The site on this anti-sigma factor antagonist posed a problem of mixed chemistry. Its helices, strands and loops presented acidic side chains alongside lysines and phenylalanines, so an antibody had to accommodate both kinds of charge and cover aromatic surface while compensating any polar group it removed from water. All structures and outcomes described here were computed, and none was confirmed by experiment.

The target sequence was: MDLNLKKSGNAVIIYLAGRLDVHLSADIEKEINKLINTEPDSHFVLNLKDVEYMSSSGLRIFVSTMRILKEKKRKLVLCNMNSAVKKIFEVVELTDMFDIFNSEAEALEFLKNF

The starting antibody Fv was: VH: QVQLQESGPGLVKPSETLSLTCTVSGFSVSDYKLHWVRQAPGKGLEWLGVISLDGSALYNTPFTSRLTISVDTSKNQFSLKLSSVTAADTAVYYCARQRSQALDHWGQGTLVTVSS VL: EIVLTQSPDFQSVTPKEKVTITCRASQSVSNSLHWYQQKPDQSPKLLIKHASDLESGIPSRFSGSGSGTDFTLTINSLEAEDAATYYCQQSVSFLRTFGQGTKLEIK

A model of the two together, with the target as the first chain:
């Protein structure tokens, strides 16, 4: 699959959409792993505006990506979560592991400090 | 049992560096974002900054040139250093843990007085 | 910088009354607004997170509402122990800000 993405400053913004179940999450992981290597100097923003649902497989991909980027001194930032997705992060106690913002603009402003 | 406790000198001379340590128990400093907040006598709460799980820190705009927040995972502590202090830096200093984007546990606070 | 303005600055209150404190943000903070209580000579204590979510161990007489720019903390049937200063705080920006505080005293 092709990721919907945009470059802005020191970041690549990845627009995810739909239900991040086992199948979609696996496809997203493959494309993100390629992007980590083809954009080696960029932080990543996951814009979740159009994400309707988050499975445990989706959460695992986000944790794995964050850990890979952290080793490379790069940030993974999330933005535009709906209330259902926010609730899933809260229930599994992952909210504070990530840098989460209401908007893409706030996420990009945060990344300017790195 | 989650606990945070501030420690450091209660008196600091003008132009010197204010240095505080927050010792935590019941959780690891490497698992939570950790904040410093201060309160001047009779005044409201002022957010100073946060240190993230990766050891990177962000500071409130007025403090970016004077403030350093750091973590020592081996001692389960995080620290605040504020350089070039004046009487305006006299305050009670609190450390706090972030959970669910809110500050769910706070230390007791320690008064630091900046005076000759 | 997101400015939070609380109203009133001070209120003298009678036990058993319903008390309402407001917090207005200079721009939308969605539901990323939290309320703290600070009793005299004590550290702040989290009451409500995300506008309306009551923190564990907080009495049910406390409630919060609002979204965007306008938020309310309500104390139904005030108790004498609720005499304190109350602060709102936003977390939508990494630059956290607090409201100026609302002091409640018992008549």
């Amino acid at each position: 699959m092709d990721l919907n993405l945009k470059k802005s400053g020191n970041a690549v913004i990845i627009y995810l959409a739909g239900r991040l179940d086992v199948h979609l999450s696996a496809d997203i992981e493959k494309e993100i792993n390629k992007l980590i290597n083809t954009e080696p100097d960029s932080h990543f923003v996951l814009n979740l505006k159009d994400v309707e649902y988050m499975s445990s497989s989706g959460l695992r991909i986000f944790v794995s990506t964050m850990r890979i980027l952290k080793e490379k001194k790069r940030k993974l930032v999330l933005c535009n979560m709906n209330s259902a997705v926010k609730k899933i992060f809260e229930v599994v106690e992952l909210t504070d592991m990530f840098d989460i913002f209401n908007s893409e603009a706030e996420a990009l402003e945060f990344l300017k400090n790195f | 049992q989650v606990q945070l406790q501030e420690s450091g000198p209660g008196l600091v001379k003008p132009s010197e560096t204010l240095s505080l340590t927050c010792t935590v128990s019941g959780f690891s400093v490497s698992d939570y974002k950790l904040h410093w907040v201060r309160q001047a006598p009779g005044k409201g709460l002022e957010w100073l900054g946060v240190i993230s799980l990766d050891g990177s820190a962000l500071y409130n705009t007025p403090f970016t040139s004077r403030l350093t927040i750091s973590v020592d995972t081996s001692k389960n502590q995080f620290s605040l250093k504020l350089s070039s202090v004046t009487a305006a830096d006299t305050a009670v200093y609190y450390c706090a843990r972030q959970r669910s984007q809110a500050l769910d546990h706070w230390g007791q606070g320690t008064l630091v007085t900046v005076s000759s | 910088e997101i400015v939070l303005t609380q109203s009133p600055d001070f209120q003298s209150v009678t036990p058993k009354e319903k008390v309402t404190i407001t917090c207005r943000a200079s721009q939308s903070v969605s539901n990323s607004l939290h309320w703290y209580q600070q009793k005299p000579d004590q550290s702040p204590k989290l009451l409500i997170k995300h506008a309306s979510d009551l923190e564990s161990g907080i009495p049910s007489r406390f409630s919060g509402s609002g979204s965007g720019t306008d938020f309310t903390l309500t104390i139904n049937s005030l108790e004498a122990e609720d005499a304190a200063t109350y602060y709102c705080q936003q977390s939508v920006s990494f630059l956290r800000t607090f409201g100026q505080g609302t002091k409640l005293e018992i008549k």

Numbering ran sequentially along each chain, without a standard antibody scheme. Antibody residues are marked heavy or light, and all others belong to the target. Each mutant was made from, and compared with, the best design at that point, called the parent.

The first mutant carried proline in place of heavy Ser56, a CDR-H2 residue that hydrogen-bonded to Lys75 and lay against Phe114. Introducing it brought a steep decline in predicted binding, and the complex could no longer be modelled reliably. Proline lacks a hydroxyl and restricts the backbone, either of which might have unsettled the loop.

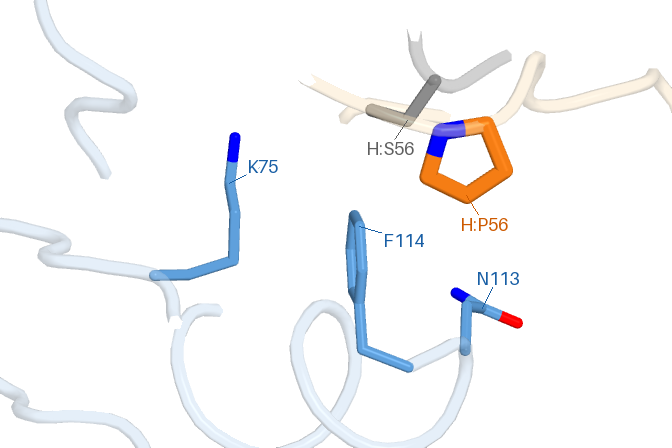
Proline (orange) in place of heavy Ser56 (gray), with target Lys75, Asn113 and Phe114 (blue). Throughout, dashed lines are the polar contacts of just the one model drawn; the text follows the consensus of the predictions, so the two can differ.

Glutamate in place of heavy Gly55 was paired with lysine in place of light Arg96; neither original residue had a steady target contact. The mutant was predicted to bind far more tightly and became the parent. The new side chains also stayed clear, but heavy Leu53 gained a backbone hydrogen bond to Lys70 and light Phe94 reached Glu106. The benefit was presumably indirect and could not be assigned to either edit.

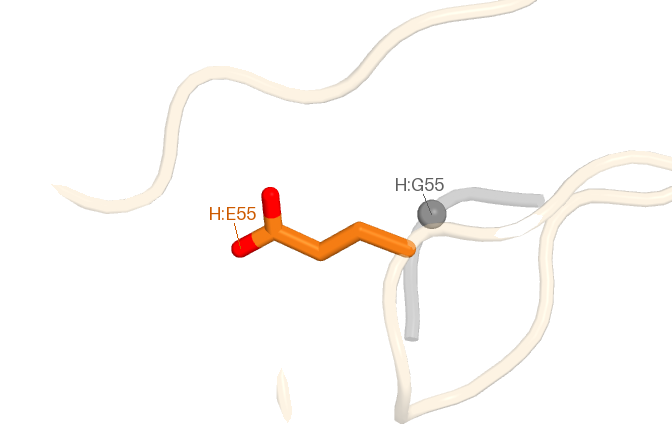
Glutamate in place of heavy Gly55, with no target residue near enough to draw.

One mutant combined aspartate in place of heavy Leu53, asparagine in place of heavy Arg99, threonine in place of light Val92 and leucine in place of light Phe94. The heavy residues had bonded to Lys70 and Glu93, respectively; the valine had grazed Asn102 and Glu106, and the phenylalanine had rested against Phe101, Glu106, Glu109 and Phe110. Computed affinity turned out much lower, with no dependable arrangement of the complex. Losing a salt bridge and an aromatic ring together was a plausible cause.

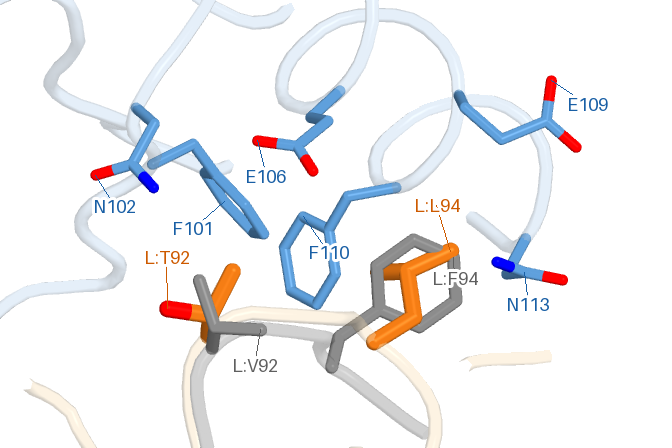
Leucine in place of light Phe94 and threonine in place of light Val92, with Phe101, Asn102, Glu106 and Phe110.

Arginine was put in place of heavy Ser100, whose backbone hydrogen-bonded to Asp96. The edit produced no appreciable shift in predicted binding. The bond persisted, and its reliance on the main chain probably explained the tolerance.

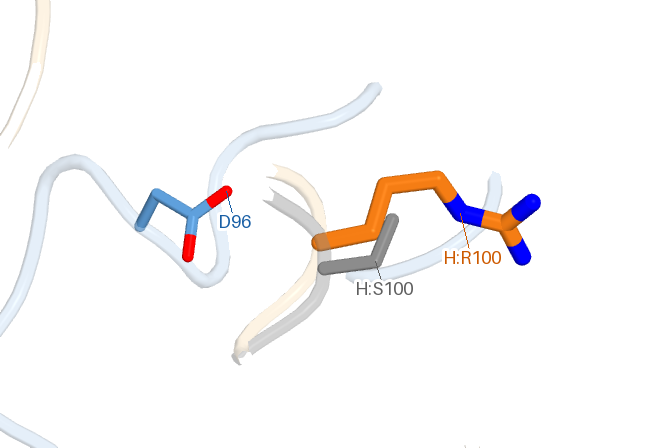
Arginine in place of heavy Ser100, with Asp96.

Glutamine in place of heavy Lys33 came with aspartate in place of heavy Ser100, arginine in place of light Ser93 and isoleucine in place of light Phe94. The lysine had engaged Asp99 and the Phe98 backbone, the serines had met Asp96 and, faintly, Glu106, and the phenylalanine had covered the patch around Phe101 and Phe110. This mutant was expected to bind far less tightly than the parent, and its placement was uncertain. An acid beside Asp96 or the missing ring could have contributed.

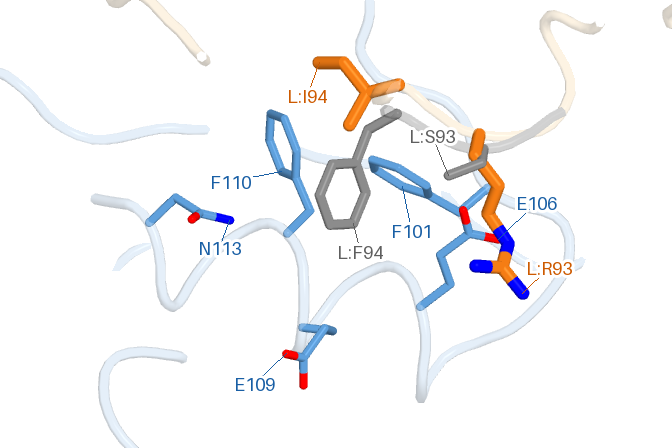
Isoleucine in place of light Phe94 and arginine in place of light Ser93, overlaid on the parent's pose, with Phe101, Glu106 and Phe110.

Leucine was placed at both heavy Gln101, which touched Thr95 and bonded through its backbone to Asp96, and light Phe94, on the aromatic patch. Modelled affinity turned out much lower. Heavy Leu101 preserved the old contacts, whereas light Leu94 kept Phe101 and Phe110 but lost Glu106 and Glu109, and heavy Leu58 left Phe114. This suggested the smaller light-chain residue as the cause, without isolating it.

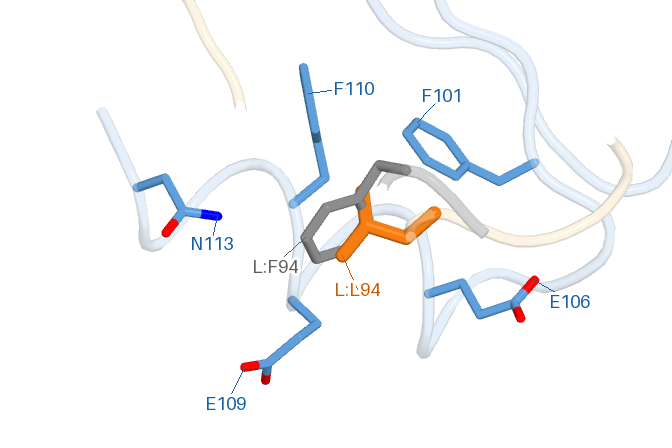
Leucine in place of light Phe94, with Phe101, Glu106, Glu109 and Phe110.

Alanine, serine and arginine in place of heavy Leu58, Arg99 and Ser100 accompanied phenylalanine in place of light Ser93. The leucine had covered Phe110, Asn113 and Phe114, the original arginine had paired with Glu93, and the serines had adjoined Asp96 and Glu106. These edits brought a sharp decline in predicted binding and left no trustworthy model of the interface. Trimming away both nonpolar packing and a charge pair was a likely reason.

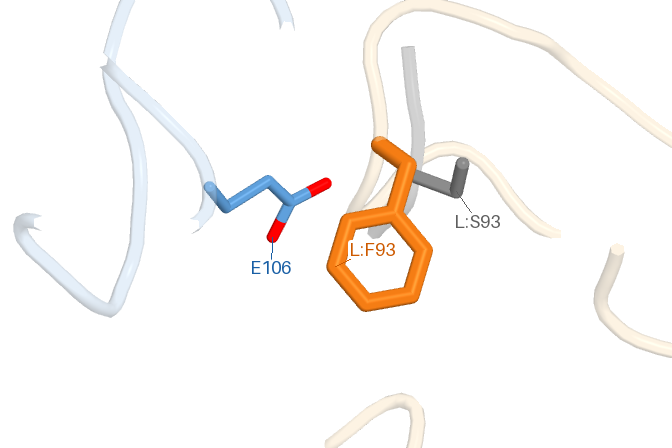
Phenylalanine in place of light Ser93, overlaid on the parent's pose, with Glu106.

Another mutant had leucine in place of heavy Gln98, arginine in place of heavy Ser100, threonine in place of light Ala51 and asparagine in place of light Val92. Both heavy residues had hydrogen-bonded to Asp96, the alanine had no steady contact, and the valine had brushed Asn102 and Glu106. It was predicted to bind more tightly, and all four edits were carried forward. Light Asn92 hydrogen-bonded to Asn102, heavy Arg100 kept the backbone bond, heavy Leu98 only skimmed Asp96 and light Thr51 stayed clear. The new bond may have helped, but no edit could be credited individually.

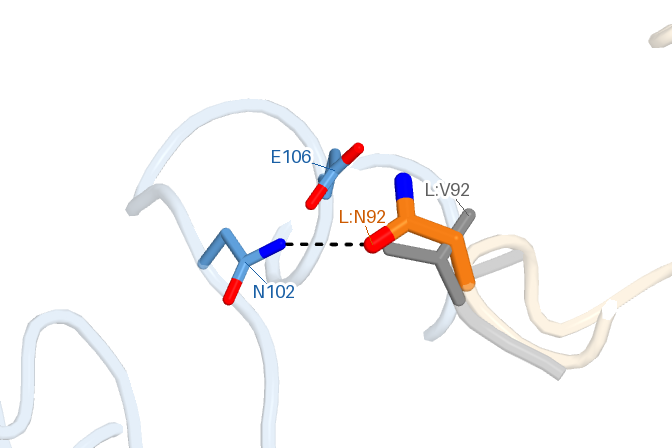
Asparagine in place of light Val92, with Asn102 and Glu106.

Lysine in place of heavy Arg100 and threonine in place of light Asn92 altered residues bonded to Asp96 and Asn102. Computed affinity turned out essentially unchanged, and the parent was retained. The backbone bond survived, the threonine merely grazed Asn102 and Glu106, and heavy Leu98 settled against Asp96. The bond to Asn102 thus seemed dispensable, or its loss was offset.

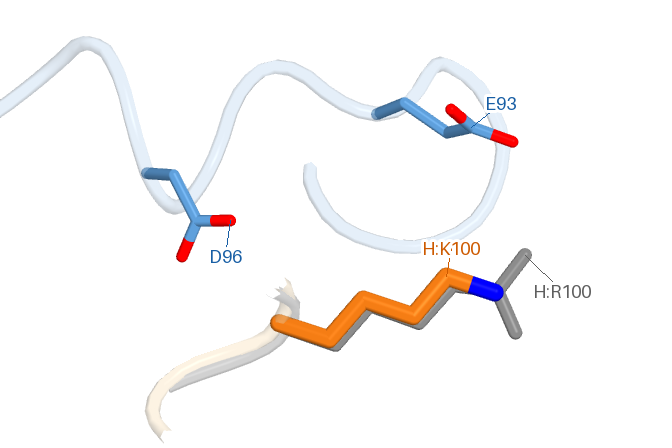
Lysine in place of heavy Arg100, with Glu93 and Asp96.

Asparagine in place of heavy Asp54 was combined with tyrosines in place of heavy Arg99 and heavy Arg100, and phenylalanine in place of light Ser30. The aspartate had touched Lys70 and paired with Lys75, the arginines had engaged Glu93 and Asp96, and the serine had brushed Asn102. The result was a large decline in predicted binding, with no well-defined complex. Neutralizing the partners of Lys75 and Glu93 offered one explanation, and added bulk another.

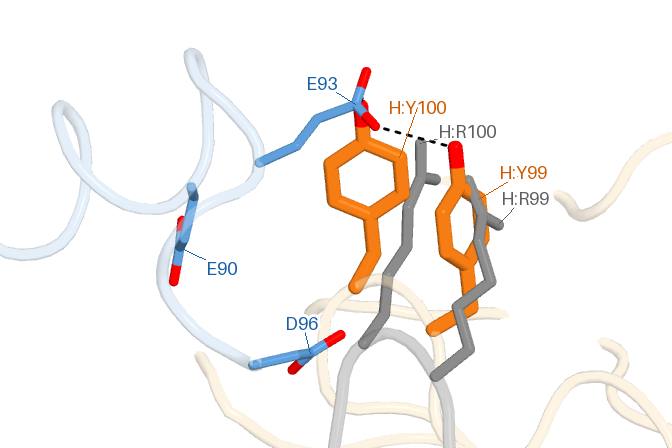
Tyrosines in place of heavy Arg99 and heavy Arg100, with Glu90, Glu93 and Asp96.

Arginine was put in place of light Leu95, a CDR-L3 residue without a steady contact. Taken alone, this edit was predicted to tighten binding, and the mutant became the parent. The arginine made no lasting contact either, but heavy Tyr32 met Asp96 and light Ser32 hydrogen-bonded to Asn102, while heavy Leu53 and heavy Gln101 lost their backbone bonds. A small repositioning, or attraction to the largely acidic site, might have been responsible.

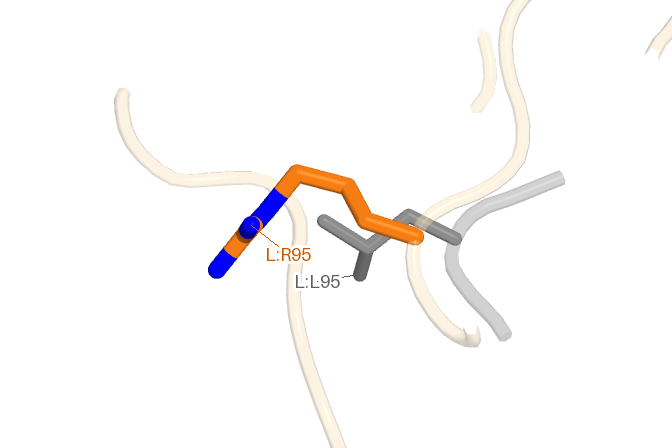
Arginine in place of light Leu95, with no target residue near enough to draw.

Threonine in place of heavy Asp54 changed the residue that lay against Lys70 and formed a salt bridge with Lys75. Modelled affinity turned out much lower. Threonine still touched Lys70 and hydrogen-bonded to Lys75, which implied that the negative charge mattered and a neutral bond could not replace it.

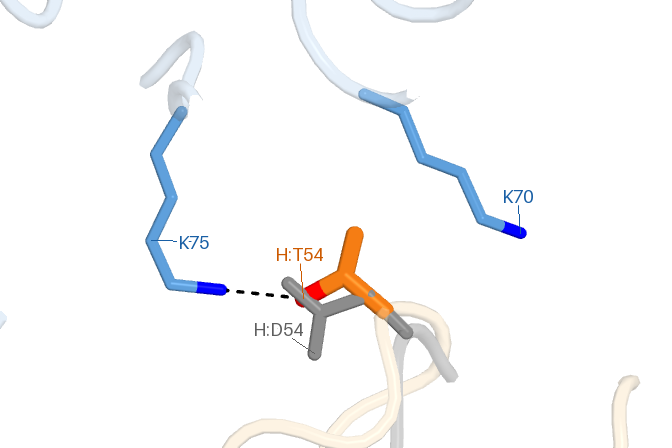
Threonine in place of heavy Asp54, with Lys70 and Lys75.

Tyrosine went in place of light Phe94, which in this parent contacted Phe101, Glu109 and Phe110. It gave no real shift in predicted binding and was not kept. The ring preserved those contacts and added packing and a hydrogen bond with Asn113. That bond perhaps only repaid the cost of taking the hydroxyl out of water.

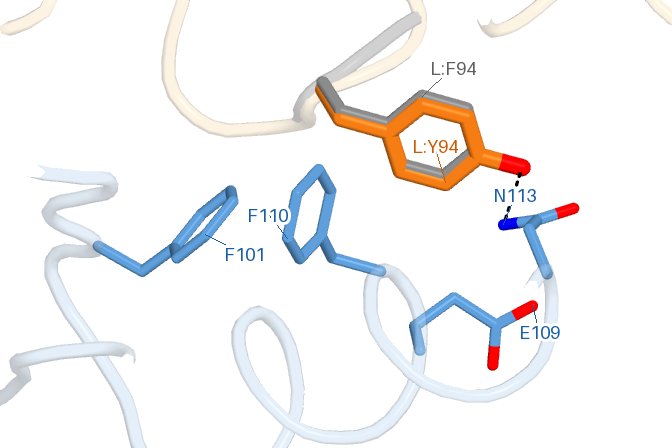
Tyrosine in place of light Phe94, with Phe101, Glu109, Phe110 and Asn113.

Glutamate in place of heavy Leu98 came with alanine, leucine and tyrosine in place of light Thr51, Asn92 and Lys96. Of the old residues, only the leucine, skimming Asp96, and the asparagine, bonded to Asn102, had reached the target. The mutant was expected to bind far less tightly than the parent. Light Leu92 leaned on Asn102, which lost its hydrogen bonds to that position and to light Ser32, while heavy Arg100 met Glu90. Heavy Glu98 grazed Asp96, so repulsion may have compounded the lost bonds.

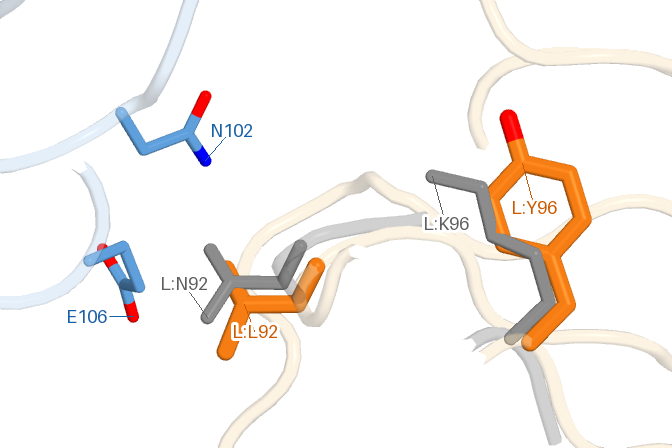
Leucine in place of light Asn92 and tyrosine in place of light Lys96, with Asn102 and Glu106.

Arginine in place of heavy Ser56 and tryptophan in place of heavy Leu58 enlarged residues that together contacted Lys75, Phe110, Asn113 and Phe114. Computed affinity turned out much lower. The arginine kept Phe114 but lost the bond to Lys75, and the tryptophan exchanged Phe114 for Glu109. Contacts also shifted around Lys70, Asp96 and Asn102, suggesting that the bulk displaced the antibody; positive charge near Lys75 may have added to the cost.

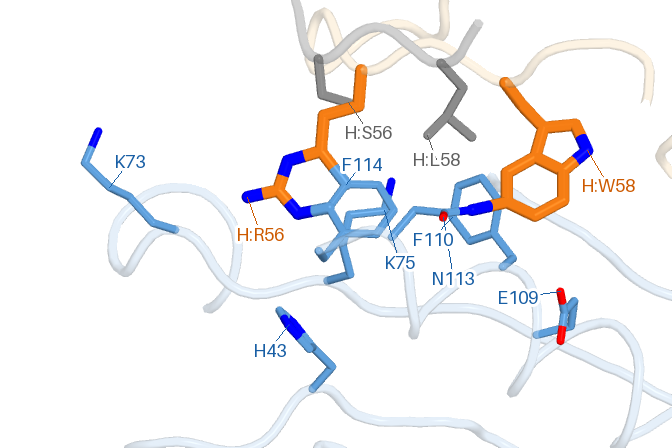
Tryptophan in place of heavy Leu58 and arginine in place of heavy Ser56, with Lys75, Glu109, Phe110 and Phe114.

Serine in place of heavy Arg99 and glutamate in place of light Asn92 changed the partners of Glu93 and Asn102. Introducing them brought a steep decline in predicted binding. The glutamate still bonded to Asn102, but the serine only brushed Asp96, and heavy Tyr32 and light Ser32 lost their contacts. New hydrogen bonds elsewhere apparently could not offset the missing salt bridge, the extra acid near Glu106, or both.

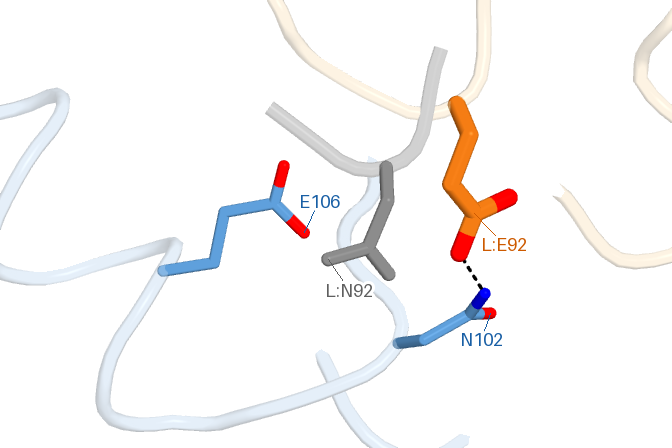
Glutamate in place of light Asn92, with Asn102 and Glu106.

Serine in place of heavy Arg99 recurred with phenylalanine in place of heavy Leu103, arginine in place of light Ser91 and tyrosine in place of light Ser93. Only heavy Arg99, paired with Glu93, and light Ser93, grazing Glu106, had touched the target. This mutant was predicted to bind far less tightly. Light Arg91 engaged the Ile100 backbone, Phe101 and Glu106, and light Tyr93 reached Asp99, Phe101 and Phe110. However, the Glu93 bridge vanished, light Phe94 left Phe101, and heavy Tyr32 and light Ser32 disengaged, so the new contacts seemingly came at the expense of better ones.

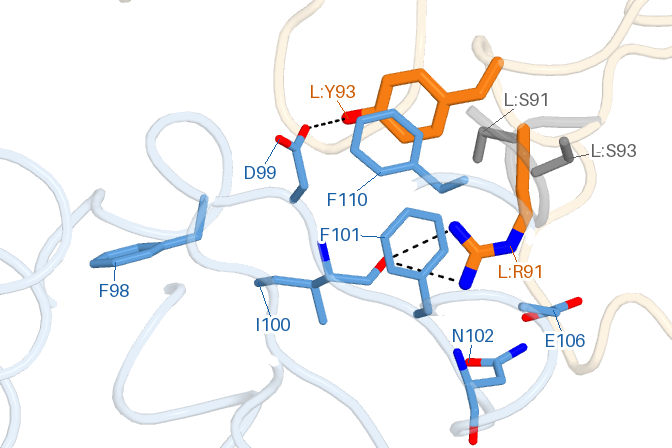
Tyrosine in place of light Ser93 and arginine in place of light Ser91, with the parent overlaid on the mutant's pose beside Asp99, Ile100, Phe101, Glu106 and Phe110.

Glutamine alone was put in place of heavy Lys33, which formed a salt bridge with Asp99. Modelled affinity turned out about the same, and the parent stood. Glutamine hydrogen-bonded to Asp99, so a neutral polar partner appeared sufficient here.

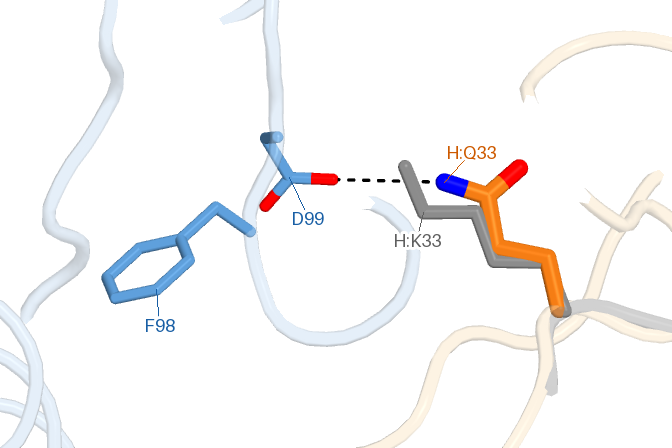
Glutamine in place of heavy Lys33, with Phe98 and Asp99.

The best design overall was the parent that had acquired light Arg95. It also carried heavy Glu55, Leu98 and Arg100 and light Thr51, Asn92 and Lys96. Its interface was modelled with confidence, and it was predicted to bind far more tightly than the starting antibody.

Its sequence was: VH: QVQLQESGPGLVKPSETLSLTCTVSGFSVSDYKLHWVRQAPGKGLEWLGVISLDESALYNTPFTSRLTISVDTSKNQFSLKLSSVTAADTAVYYCARLRRQALDHWGQGTLVTVSS VL: EIVLTQSPDFQSVTPKEKVTITCRASQSVSNSLHWYQQKPDQSPKLLIKHTSDLESGIPSRFSGSGSGTDFTLTINSLEAEDAATYYCQQSNSFRKTFGQGTKLEIK

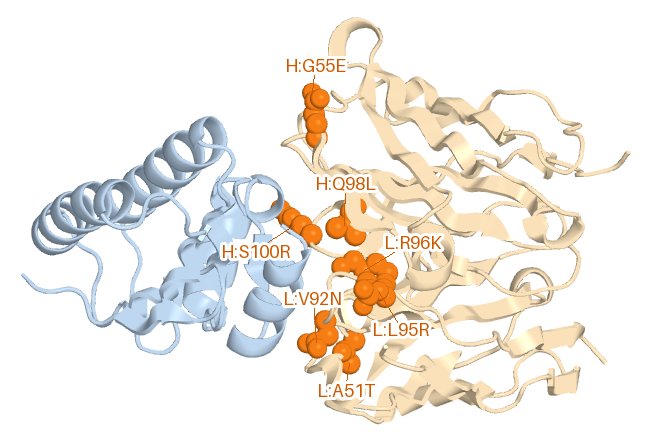
The whole final complex, with the target pale blue, the antibody pale orange and side chains differing from the start as orange spheres.

Overall, the predictions favored complementary charges alongside well-fitted nonpolar packing. The clearest case was an acid at heavy position 54, facing Lys75. Arginine at heavy position 99, facing Glu93, also appeared important, although it was never replaced alone. The target's phenylalanines were best served by phenylalanine or tyrosine at light position 94, leucine at heavy position 58 and a small hydrogen-bonding serine at heavy position 56. Heavy position 33 accepted lysine or glutamine, heavy position 100 accepted serine, arginine or lysine, and light position 92 suited a neutral polar residue. Heavy Glu55 with light Lys96, and light Arg95, were favored without steady contacts of their own.

The predictions disfavored proline at heavy position 56 and loss of the charge facing Lys75. On the weaker evidence of combined edits, they also argued against bulky residues in CDR-H2, aliphatic replacements for light Phe94, and new acids near Asp96 or Glu106.